# A nanobody against a corrinoid adenosyltransferase

The target is a corrinoid adenosyltransferase from Chloroflexota, or possibly one domain of it. Enzymes of this family attach an adenosyl group to the cobalt of vitamin B12 and related compounds.

Target sequence: MSPFYTSDGDQGETGYLGKGRISKSSLRIESVGSVDEANAAIGLARALCANPKSQMVLLEVQKHLYLLMTELSASPETAAQFDRLNQDHINWLEEQIEELEDAVVLPREFIIPGSSPASGAIDLARTIVRRAERRAVSLLEAELIKKQLLIAYLNRLSSLLFMVEVYEALNTGNDIQLAKET

The site is a mostly helical surface with an adjoining loop. The binder is a 126-residue nanobody whose three binding loops, CDR1 to CDR3, all reach it.

Starting design: QVQLVESGGGSVQAGGSLRLSCAASGNTFLIYAFGWFRQAPGKEREGVAALRAKSGKTYYADSVKGRFTVSLDNAKNTVYLQMNSLKPEDTALYYCAAMVHYRGGLYLRPEAYDYWGQGTQVTVSA

Structure prediction before any mutation:
């Protein structure tokens, strides 16, 4: 358990991180902010992508992330008003992963990111999404959200971003570096 | 956040069968794939079989194709490894693993898996 986490009642206060209590509203603010950052990183990656498929996928993801941020921001009293992200969005992510898998010949080893500006930016976005996922898990564990699907979306999104990264790298003609190659 | 508990190991004569079970609990909605791995004494852990949780697509090491079958019971969050026509070289400690973060089709690579069970021993005597 993080030293900055507390189960004390939330009075709407935010404390100085690193010196004081972390309120429940602070956890929510950090989670929404991390998704906002992930969306921005995806936007940068999209602007660098050369392939129209990559651009279309990333734009659609950004639209989903606005729904997700709204749901993370909602109070328990208003959560039902913003219950828009659903299993169809998860299914869409998995469909995109499968389509991209079919469109490329995957390396047999782990990949070192950064073969092009676009693939490097996508990989950065992927890691930012993974951090956002961890923050959303903290909200679930603190019982500030109950909808596990929000976390599932972020989890599958990082998997999709990996495939978009590989797709962009392979379709721009740049060499991919493998982690187990000498 | 994901816990895996294997069962079903034991001793069997060559040509026999065993079925291993792996019960998953915790944040199981995050699991992208399940894998079965094995490690014989003095050898590296190797991939045996894997299954994608949503699609049901399966992957097998060449050494076990046609003899082993991986399956998933979604209602019980339990993955199975049916092992038929067992040989002495199948003797190993068998591990269940869960992949939460997809890494590009490395389903039989232990490095691609995020959570591991403690293992269950399978011993096949000649």
């Amino acid at each position: 358990m993080s030293p900055f986490y507390t189960s004390d009642g939330d009075q709407g206060e935010t404390g100085y991180l690193g010196k004081g209590r972390i309120s429940k509203s602070s956890l929510r603010i950090e989670s929404v902010g991390s998704v906002d950052e992930a969306n921005a990183a995806i936007g940068l990656a999209r602007a660098l992508c050369a392939n129209p498929k990559s651009q279309m996928v990333l734009l659609e993801v950004q639209k989903h992330l606005y729904l997700l941020m709204t749901e993370l921001s909602a109070s328990p009293e208003t959560a039902a008003q913003f219950d828009r992200l659903n299993q169809d969005h998860i299914n869409w992510l998995e469909e995109q992963i499968e389509e991209l898998e079919d469109a490329v010949v995957l390396p047999r080893e782990f990949i070192i990111p950064g073969s092009s500006p676009a693939s490097g930016a996508i990989d950065l976005a992927r890691t930012i999404v993974r951090r956002a996922e961890r923050r959303a898990v903290s909200l679930l564990e603190a019982e500030l959200i109950k909808k596990q699907l929000l976390i599932a979306y972020l989890n599958r999104l990082s998997s999709l971003l990996f495939m978009v990264e590989v797709y962009e790298a392979l379709n721009t003609g740049n060499d991919i570096q493998l982690a187990k190659e000498t | 956040q994901v816990q895996l508990v294997e069962s079903g190991g034991g001793s069997v004569q060559a040509g026999g069968s065993l079925r291993l079970s792996c019960a998953a609990s915790g944040n199981t909605f995050l699991i992208y794939a399940f894998g079965w791995f094995r490690q014989a004494p003095g050898k590296e852990r190797e991939g045996v079989a894997a299954l994608r949780a949503k699609s049901g697509k399966t992957y097998y090491a060449d050494s076990v194709k046609g003899r082993f079958t991986v399956s998933l019971d979604n209602a019980k969050n339990t993955v199975y490894l049916q092992m038929n026509s067992l040989k002495p070289e199948d003797t190993a400690l068998y591990y269940c693993a869960a992949m939460v973060h997809y890494r590009g089709g490395l389903y039989l690579r232990p490095e691609a898996y995020d959570y591991w069970g403690q293992g269950t021993q399978v011993t096949v005597s000649a």

Both chains are numbered sequentially, not by an antibody scheme. All structures and effects on binding are computed predictions, and none is measured. Each mutant is built on and compared with the baseline, the best design up to that point. Mutations are always in the binder.

## Around target R130 and R156

The first mutant is I31V/H101Y/R109S. Binder I31 hydrogen-bonds through its backbone to target R156, and binder H101 packs against and hydrogen-bonds to target R130. Binder R109 bonds to the backbone of target R108 and forms a salt bridge with target E109, though it also lies near the like charge of target K180.

In the prediction, the set seems not to matter for binding, and the baseline stands. Valine keeps the backbone bond, tyrosine packs on R130 without a hydrogen bond, and serine makes no lasting contact. Binder R103 also ceases to lie close to R130. The lost polar contacts may be dispensable, or gains and losses may cancel.

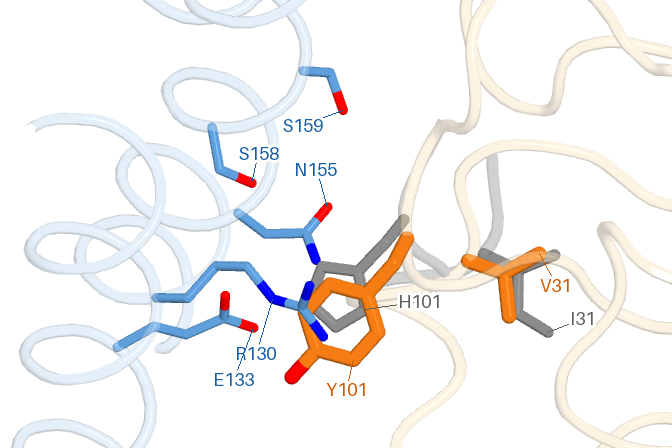
H101Y and I31V with target R130, E133 and N155; in the close-ups, old side chains are gray, new ones orange and target residues blue. Only one of the repeated predictions is pictured each time, with dashes for its possible hydrogen bonds; the text counts only contacts that most of the models share.

F29P/Y32Q/H101L replaces three ring-bearing residues. Binder F29 lies against target Q148, I151 and A152, binder Y32 against target R156, and binder H101 against target R130. For this binder, the combination is predicted to hinder binding and is dropped. The model cannot place the mutant reliably, so there are no new contacts to read. Lost aromatic packing and proline's restriction of the CDR1 backbone are both plausible causes.

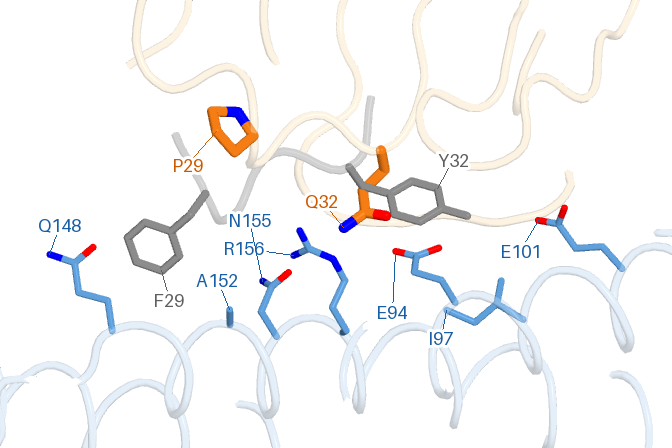
Y32Q and F29P with target E94, I97, Q148, A152 and R156.

Y32K changes only the binder tyrosine that rests on target R156. Predicted affinity decreases relative to the baseline, and the binding position becomes uncertain. An aromatic face can lie along an arginine side chain, whereas lysine offers no ring and brings a like charge, which probably explains the loss.

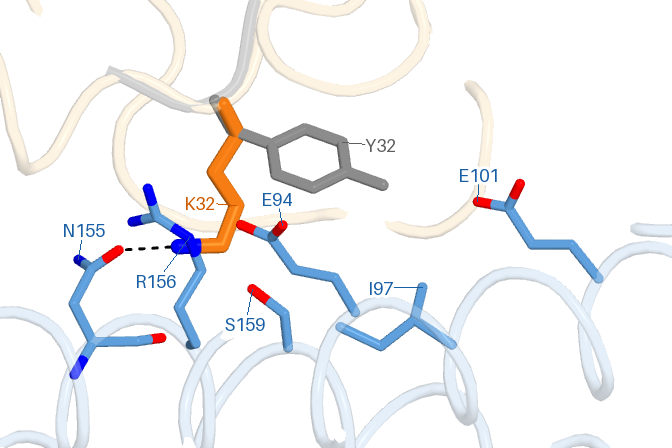
Y32K with target E94, I97, E101 and R156.

## The target loop and the edges of the site

L106A shortens a binder leucine that packs on R108 and F110 in the target loop. What it produces in the model is essentially unaltered binding, and it is not kept. Alanine has no consistent contact with the target, which suggests that the leucine's packing contributes little.

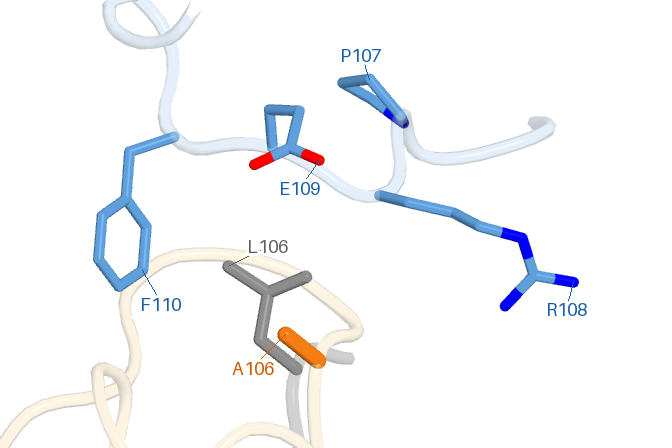
Binder L106A with target P107, R108, E109 and F110.

In R52K/G105S/A112Y, binder R52 starts with salt bridges to target E98 and E101, binder G105 grazes target L106, and binder A112 packs on target F110. The computed result suggests no real effect on binding, so the baseline stays.

Lysine retains the bridge to E98 but not E101, serine brushes target E101 and L106, and tyrosine packs on F110. Binder L106 loses its own contact with F110. A positive charge that still reaches the acidic patch may be enough at binder position 52, although the companion mutations could mask a cost.

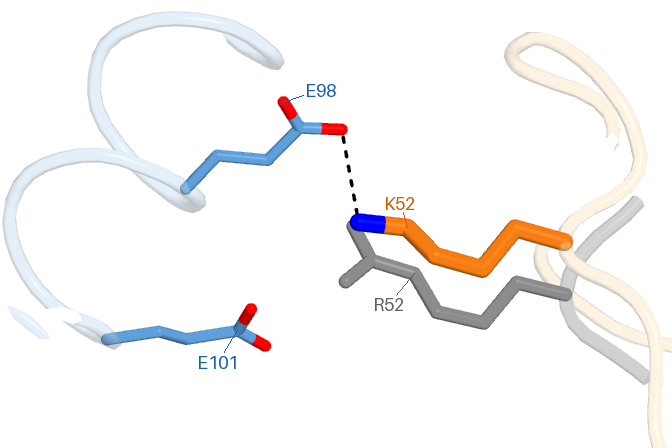
R52K with target E98 and E101.

I31E puts a negative charge on the binder residue whose backbone bonds to target R156. It is predicted to hinder binding, and no dependable arrangement of the complex emerges. The contacts do not explain this, since the bond does not use the side chain. Valine is tolerated in the first mutant, so a branched hydrophobic residue may help CDR1 hold its shape.

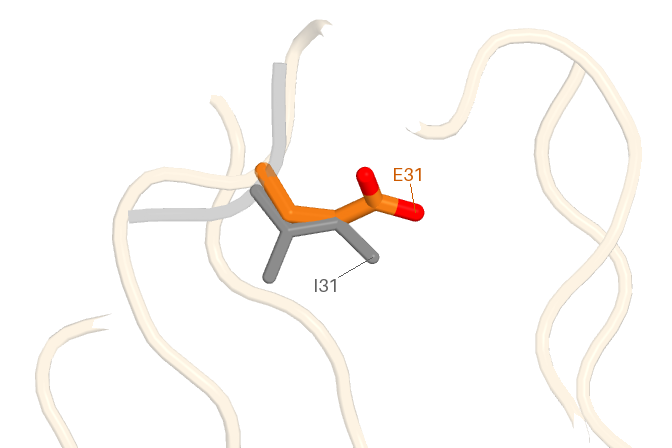
I31E, with no target residue near enough to be drawn.

F29W/G104D/Y107D enlarges the binder ring lying on target Q148, I151 and A152. It also puts aspartates at binder G104, which skims target L106, P107 and F162, and binder Y107, which only brushes target E101. Modelled affinity falls below the baseline's, with no trustworthy placement. Tryptophan may be too bulky, the glycine may be needed for the shape of CDR3, or target E101 may repel the added charge. This mutant cannot separate these causes.

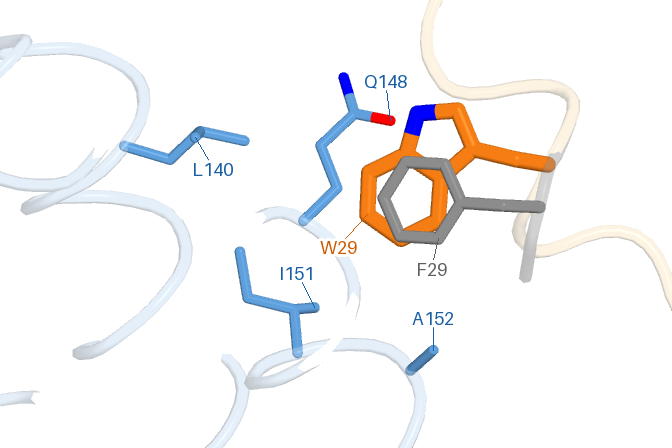
F29W with target L140, Q148, I151 and A152.

## The helical face around target F162 and N155

R103M removes the charge from a binder residue that packs on target F110 and sits near the positively charged target R130. The model gives tighter binding, and this mutant becomes the baseline.

Methionine packs on target F162, and binder H101 moves its hydrogen bond from target R130 to E133. A flexible, uncharged side chain probably suits an aromatic patch bordered by arginines. Relief of repulsion may not be the whole reason, since the first mutant also separates R103 from R130 without a net gain.

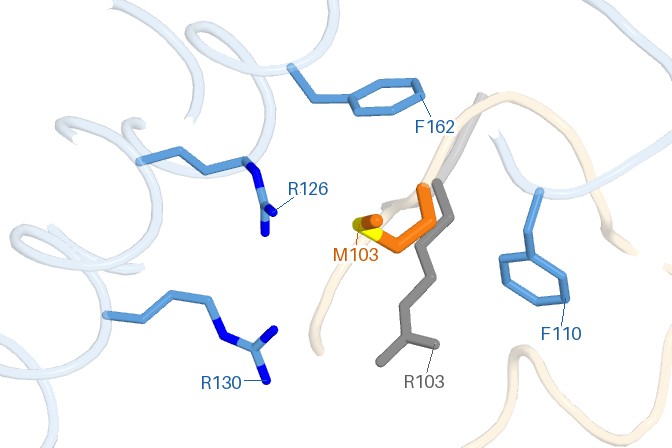
R103M with target F110, R126, R130 and F162.

L30S puts a small polar residue in place of a binder leucine that packs on target N155 and bonds through its backbone to target R156. In the prediction it seems to hurt binding severely, and the binder no longer has a well-defined position. Serine could make the same backbone bond, so the leucine side chain is probably what matters, filling space against the helix and holding that backbone in place.

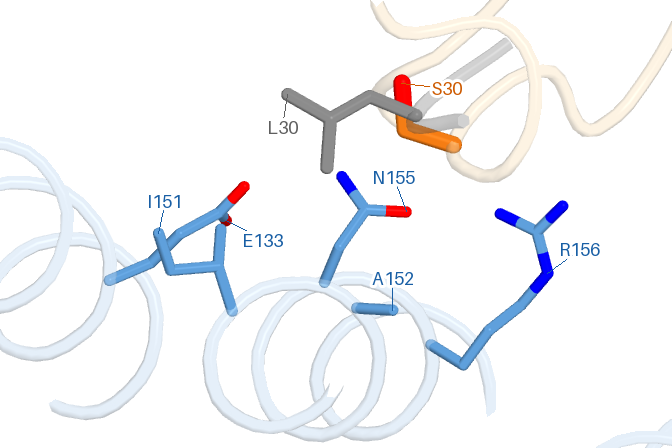
L30S with target I151, A152, N155 and R156.

H101Y now appears alone, replacing a binder histidine that packs on target R130 and hydrogen-bonds to target E133. It is binding-neutral in the model and is not adopted here. Tyrosine packs on both residues but lacks the hydrogen bond, so broader contact may make up for the lost polar one.

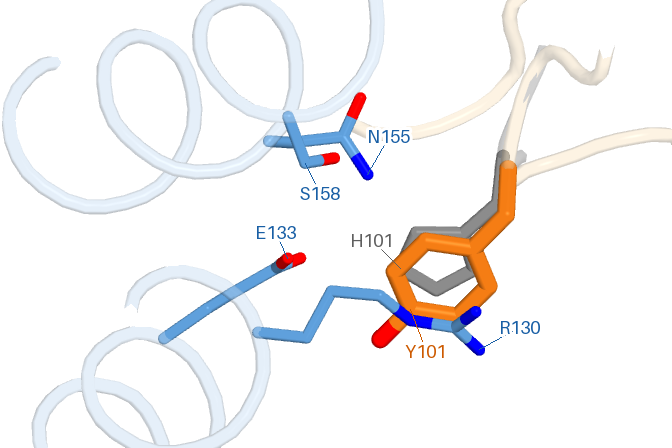
H101Y with target R130, E133, N155 and S158.

L30F/Y102R/L106Y touches separate parts of the site. Binder L30 sits on target N155, and binder L106 on target R108, E109 and F110. Binder Y102 hydrogen-bonds to target E101 and packs on it, S159 and M163.

Predicted affinity drops far below the baseline's, and the model settles on no clear complex. Arginine could in principle pair with E101, but it would replace a ring on a partly nonpolar surface. Phenylalanine may also fit poorly at binder position 30, and neither explanation is isolated.

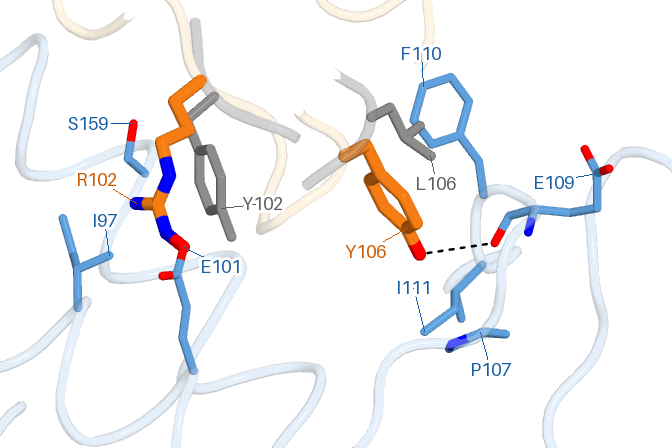
Binder L106Y and Y102R with target I97, E101, F110 and S159.

L30W/S55R/L106V changes the same two binder leucines, on target N155 and the target loop, along with binder S55, which lightly touches target E98. The expected result is weaker binding, with the binder's placement in doubt. Since binder position 106 tolerates alanine in the starting design, crowding by tryptophan at position 30 is a likelier cause than the valine. The arginine's effect is unknown.

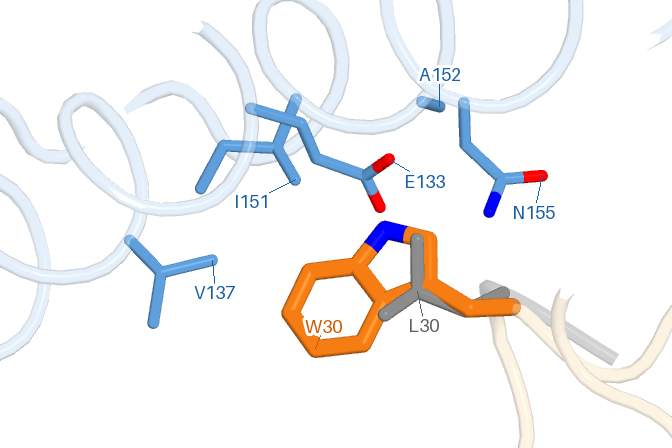
L30W with target E133, V137, I151, A152 and N155.

## The CDR3 bend and neighboring CDR1

G104E adds a charged side chain where binder glycine makes only glancing contact with target L106, P107 and F162. The model suggests that it hurts binding, and the baseline stands. Glutamate packs on target F110, while binder F29, over in CDR1, loses contact with target A152. A side chain here may reshape CDR3 and shift the whole binder, or the charge may be unwelcome. Either would also fit the earlier mutant containing G104D.

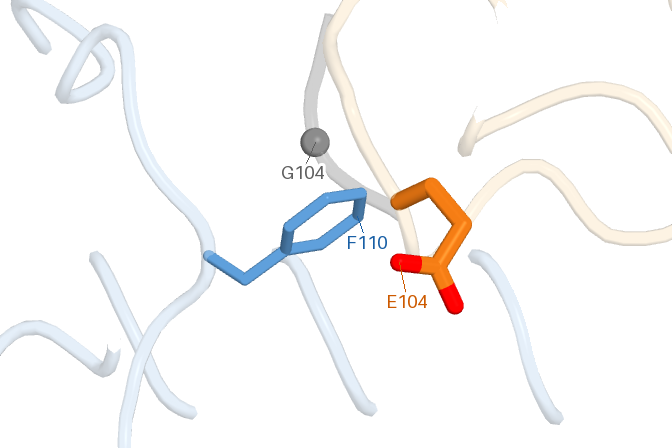
G104E with target F110, the previous binder overlaid on the new pose.

L30A/V100F/Y102W shrinks the binder leucine on target N155 and enlarges two CDR3 residues. Binder V100 bonds through its backbone to N155, and binder Y102 lies on target E101, S159 and M163. The combination is predicted to hinder binding greatly, leaving no reliable structure to inspect. Given the L30S result, alanine alone might account for this, so little can be concluded about the larger rings.

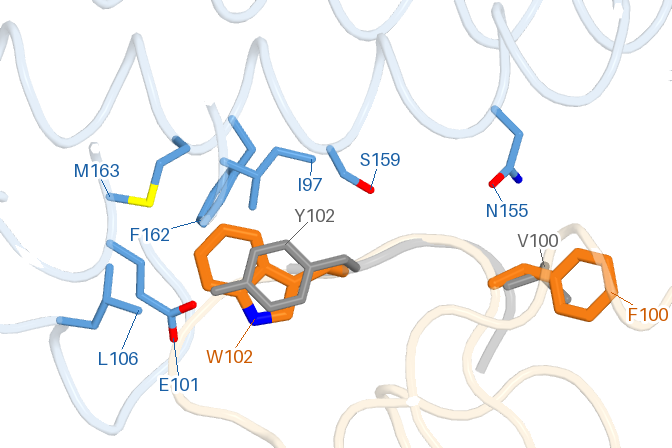
Y102W and V100F with target I97, E101, N155, S159, F162 and M163.

F29V/L30F/Y32L rearranges the hydrophobic side chains of CDR1. Binder F29 contacts target Q148, I151 and A152, binder L30 contacts target N155, and binder Y32 contacts target R156. Computed affinity is lower than the baseline's, and the docking is uncertain. All the replacements are nonpolar, which suggests that this surface needs particular shapes as well as hydrophobicity.

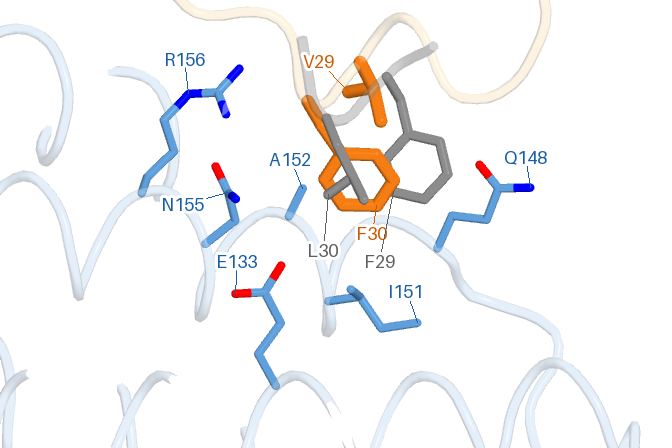
L30F and F29V with target Q148, I151, A152, N155 and R156.

V100T swaps a methyl for a hydroxyl on the binder residue whose backbone bonds to target N155. Predicted binding is about unchanged, and the mutation is set aside. The bond persists, and binder M103 shifts from target F162 to F110. Threonine has nearly the shape of valine, which is probably enough for a contact made through the backbone.

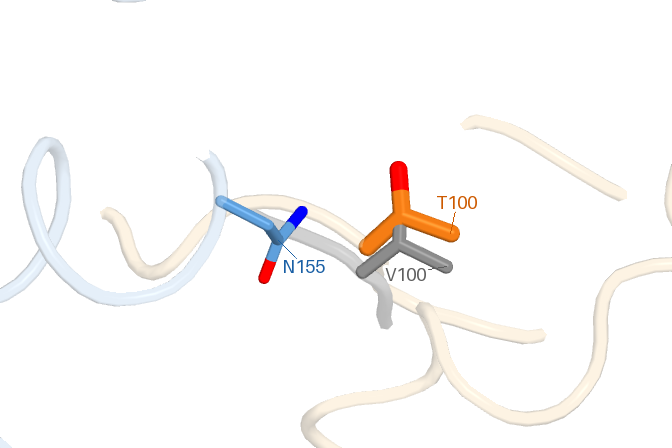
V100T with target N155.

## The aromatic contacts and the acidic patch

F29Y/Y32W/H101Y changes three binder rings: F29 on target Q148, I151 and A152, Y32 on target R156, and H101 between target R130 and E133. In the prediction, the set seems to help binding, and it becomes the baseline.

Y29 keeps Q148 and A152 but loses I151. W32 spans from R156 to target I97, and Y101 packs on R130 and E133 while hydrogen-bonding to E133. Elsewhere, binder L30 gains packing on target A152 and binder Y102 on target I97, while binder K54 stops packing on target E94.

The larger indole plausibly covers hydrophobic surface while preserving the ring against arginine. H101Y alone is neutral, which points toward the CDR1 mutations or a joint effect, but no single mutation can be credited.

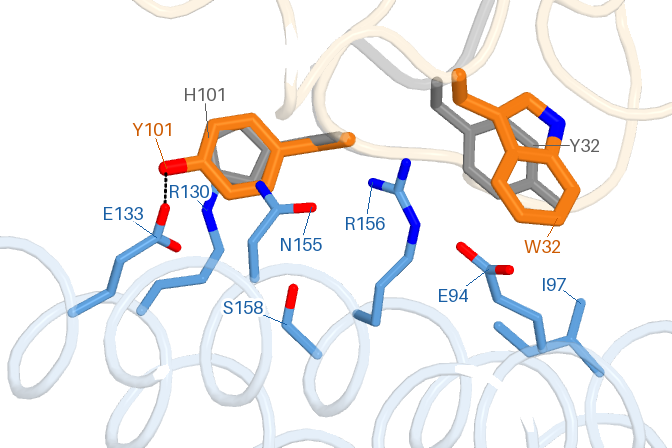
H101Y and Y32W with target I97, R130, E133 and R156.

S55K/V100T/L106Q starts from a binder S55 with no persistent target contact, a binder V100 bonded through its backbone to target N155, and a binder L106 lying on target R108, E109 and F110. For this binder, the combination is predicted to help binding, and it is carried forward.

K55 packs on target E98 and forms a salt bridge with it, and binder R52 gains a bridge to target E94. T100 keeps its backbone bond, while Q106 makes no lasting contact. Binder Y102 loses its packing on target M163, and binder R109 its bridge to target E109.

Better charge pairing with the acidic helix is the most plausible reason, as V100T and L106A are each neutral on earlier baselines. S55K is never tested alone, so this remains an inference.

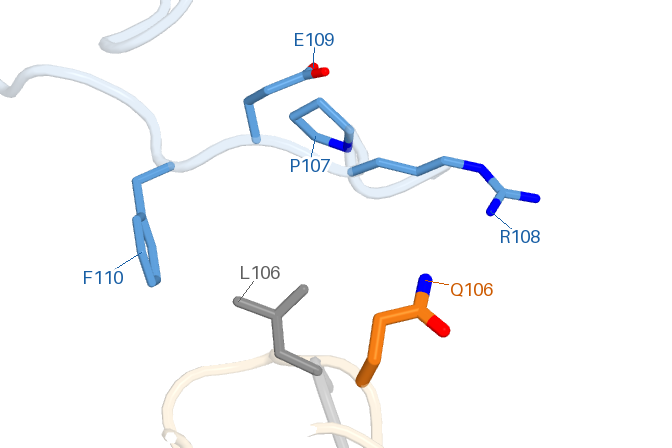
Binder L106Q with target P107, R108, E109 and F110.

## What the target wants from a binder

The best design overall carries F29Y/Y32W/S55K/V100T/H101Y/R103M/L106Q. It is predicted to bind far better than the starting design, with moderate confidence in the modelled interface.

Final design: QVQLVESGGGSVQAGGSLRLSCAASGNTYLIWAFGWFRQAPGKEREGVAALRAKKGKTYYADSVKGRFTVSLDNAKNTVYLQMNSLKPEDTALYYCAAMTYYMGGQYLRPEAYDYWGQGTQVTVSA

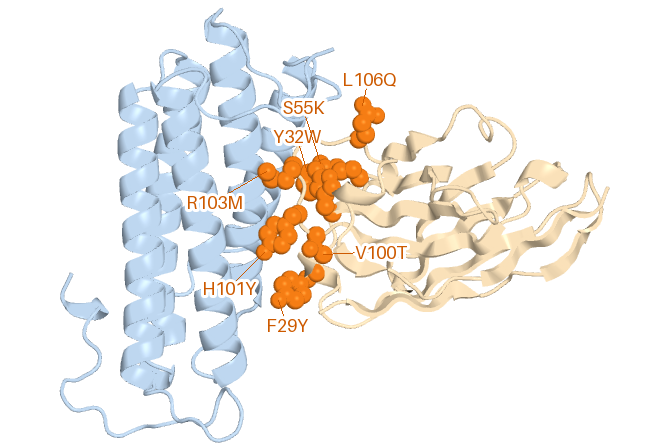
The final complex, with the target pale blue, the binder pale orange and side chains that differ from the start as orange spheres.

In CDR1, the predictions favor leucine at binder position 30, against target A152 and N155. Every mutant that replaces it fares worse, although only serine is tested alone. They also favor an aromatic at binder 32, with tryptophan reaching target E94, I97 and R156, and phenylalanine or tyrosine at binder 29, by target Q148. The backbones of binder 30 and 31 bond to R156, and isoleucine or valine suits position 31.

In CDR2, they favor positive side chains at binder 52, 54 and 55, facing target E94 and E98.

In CDR3, they favor valine or threonine at binder 100, with its backbone bonded to target N155, and histidine or tyrosine at binder 101, beside target E133. Tyrosine at binder 102 contacts target I97, E101 and S159, though its replacements are tested only alongside changes to L30. Uncharged methionine suits binder 103, against target R126 and F162. Side-chain contacts from binder 106 and 109 to the target loop appear to matter less.

The predictions argue against shrinking or enlarging binder L30, placing a positive charge at binder 32 or 103, and putting an acidic residue at binder 31 or in place of binder G104.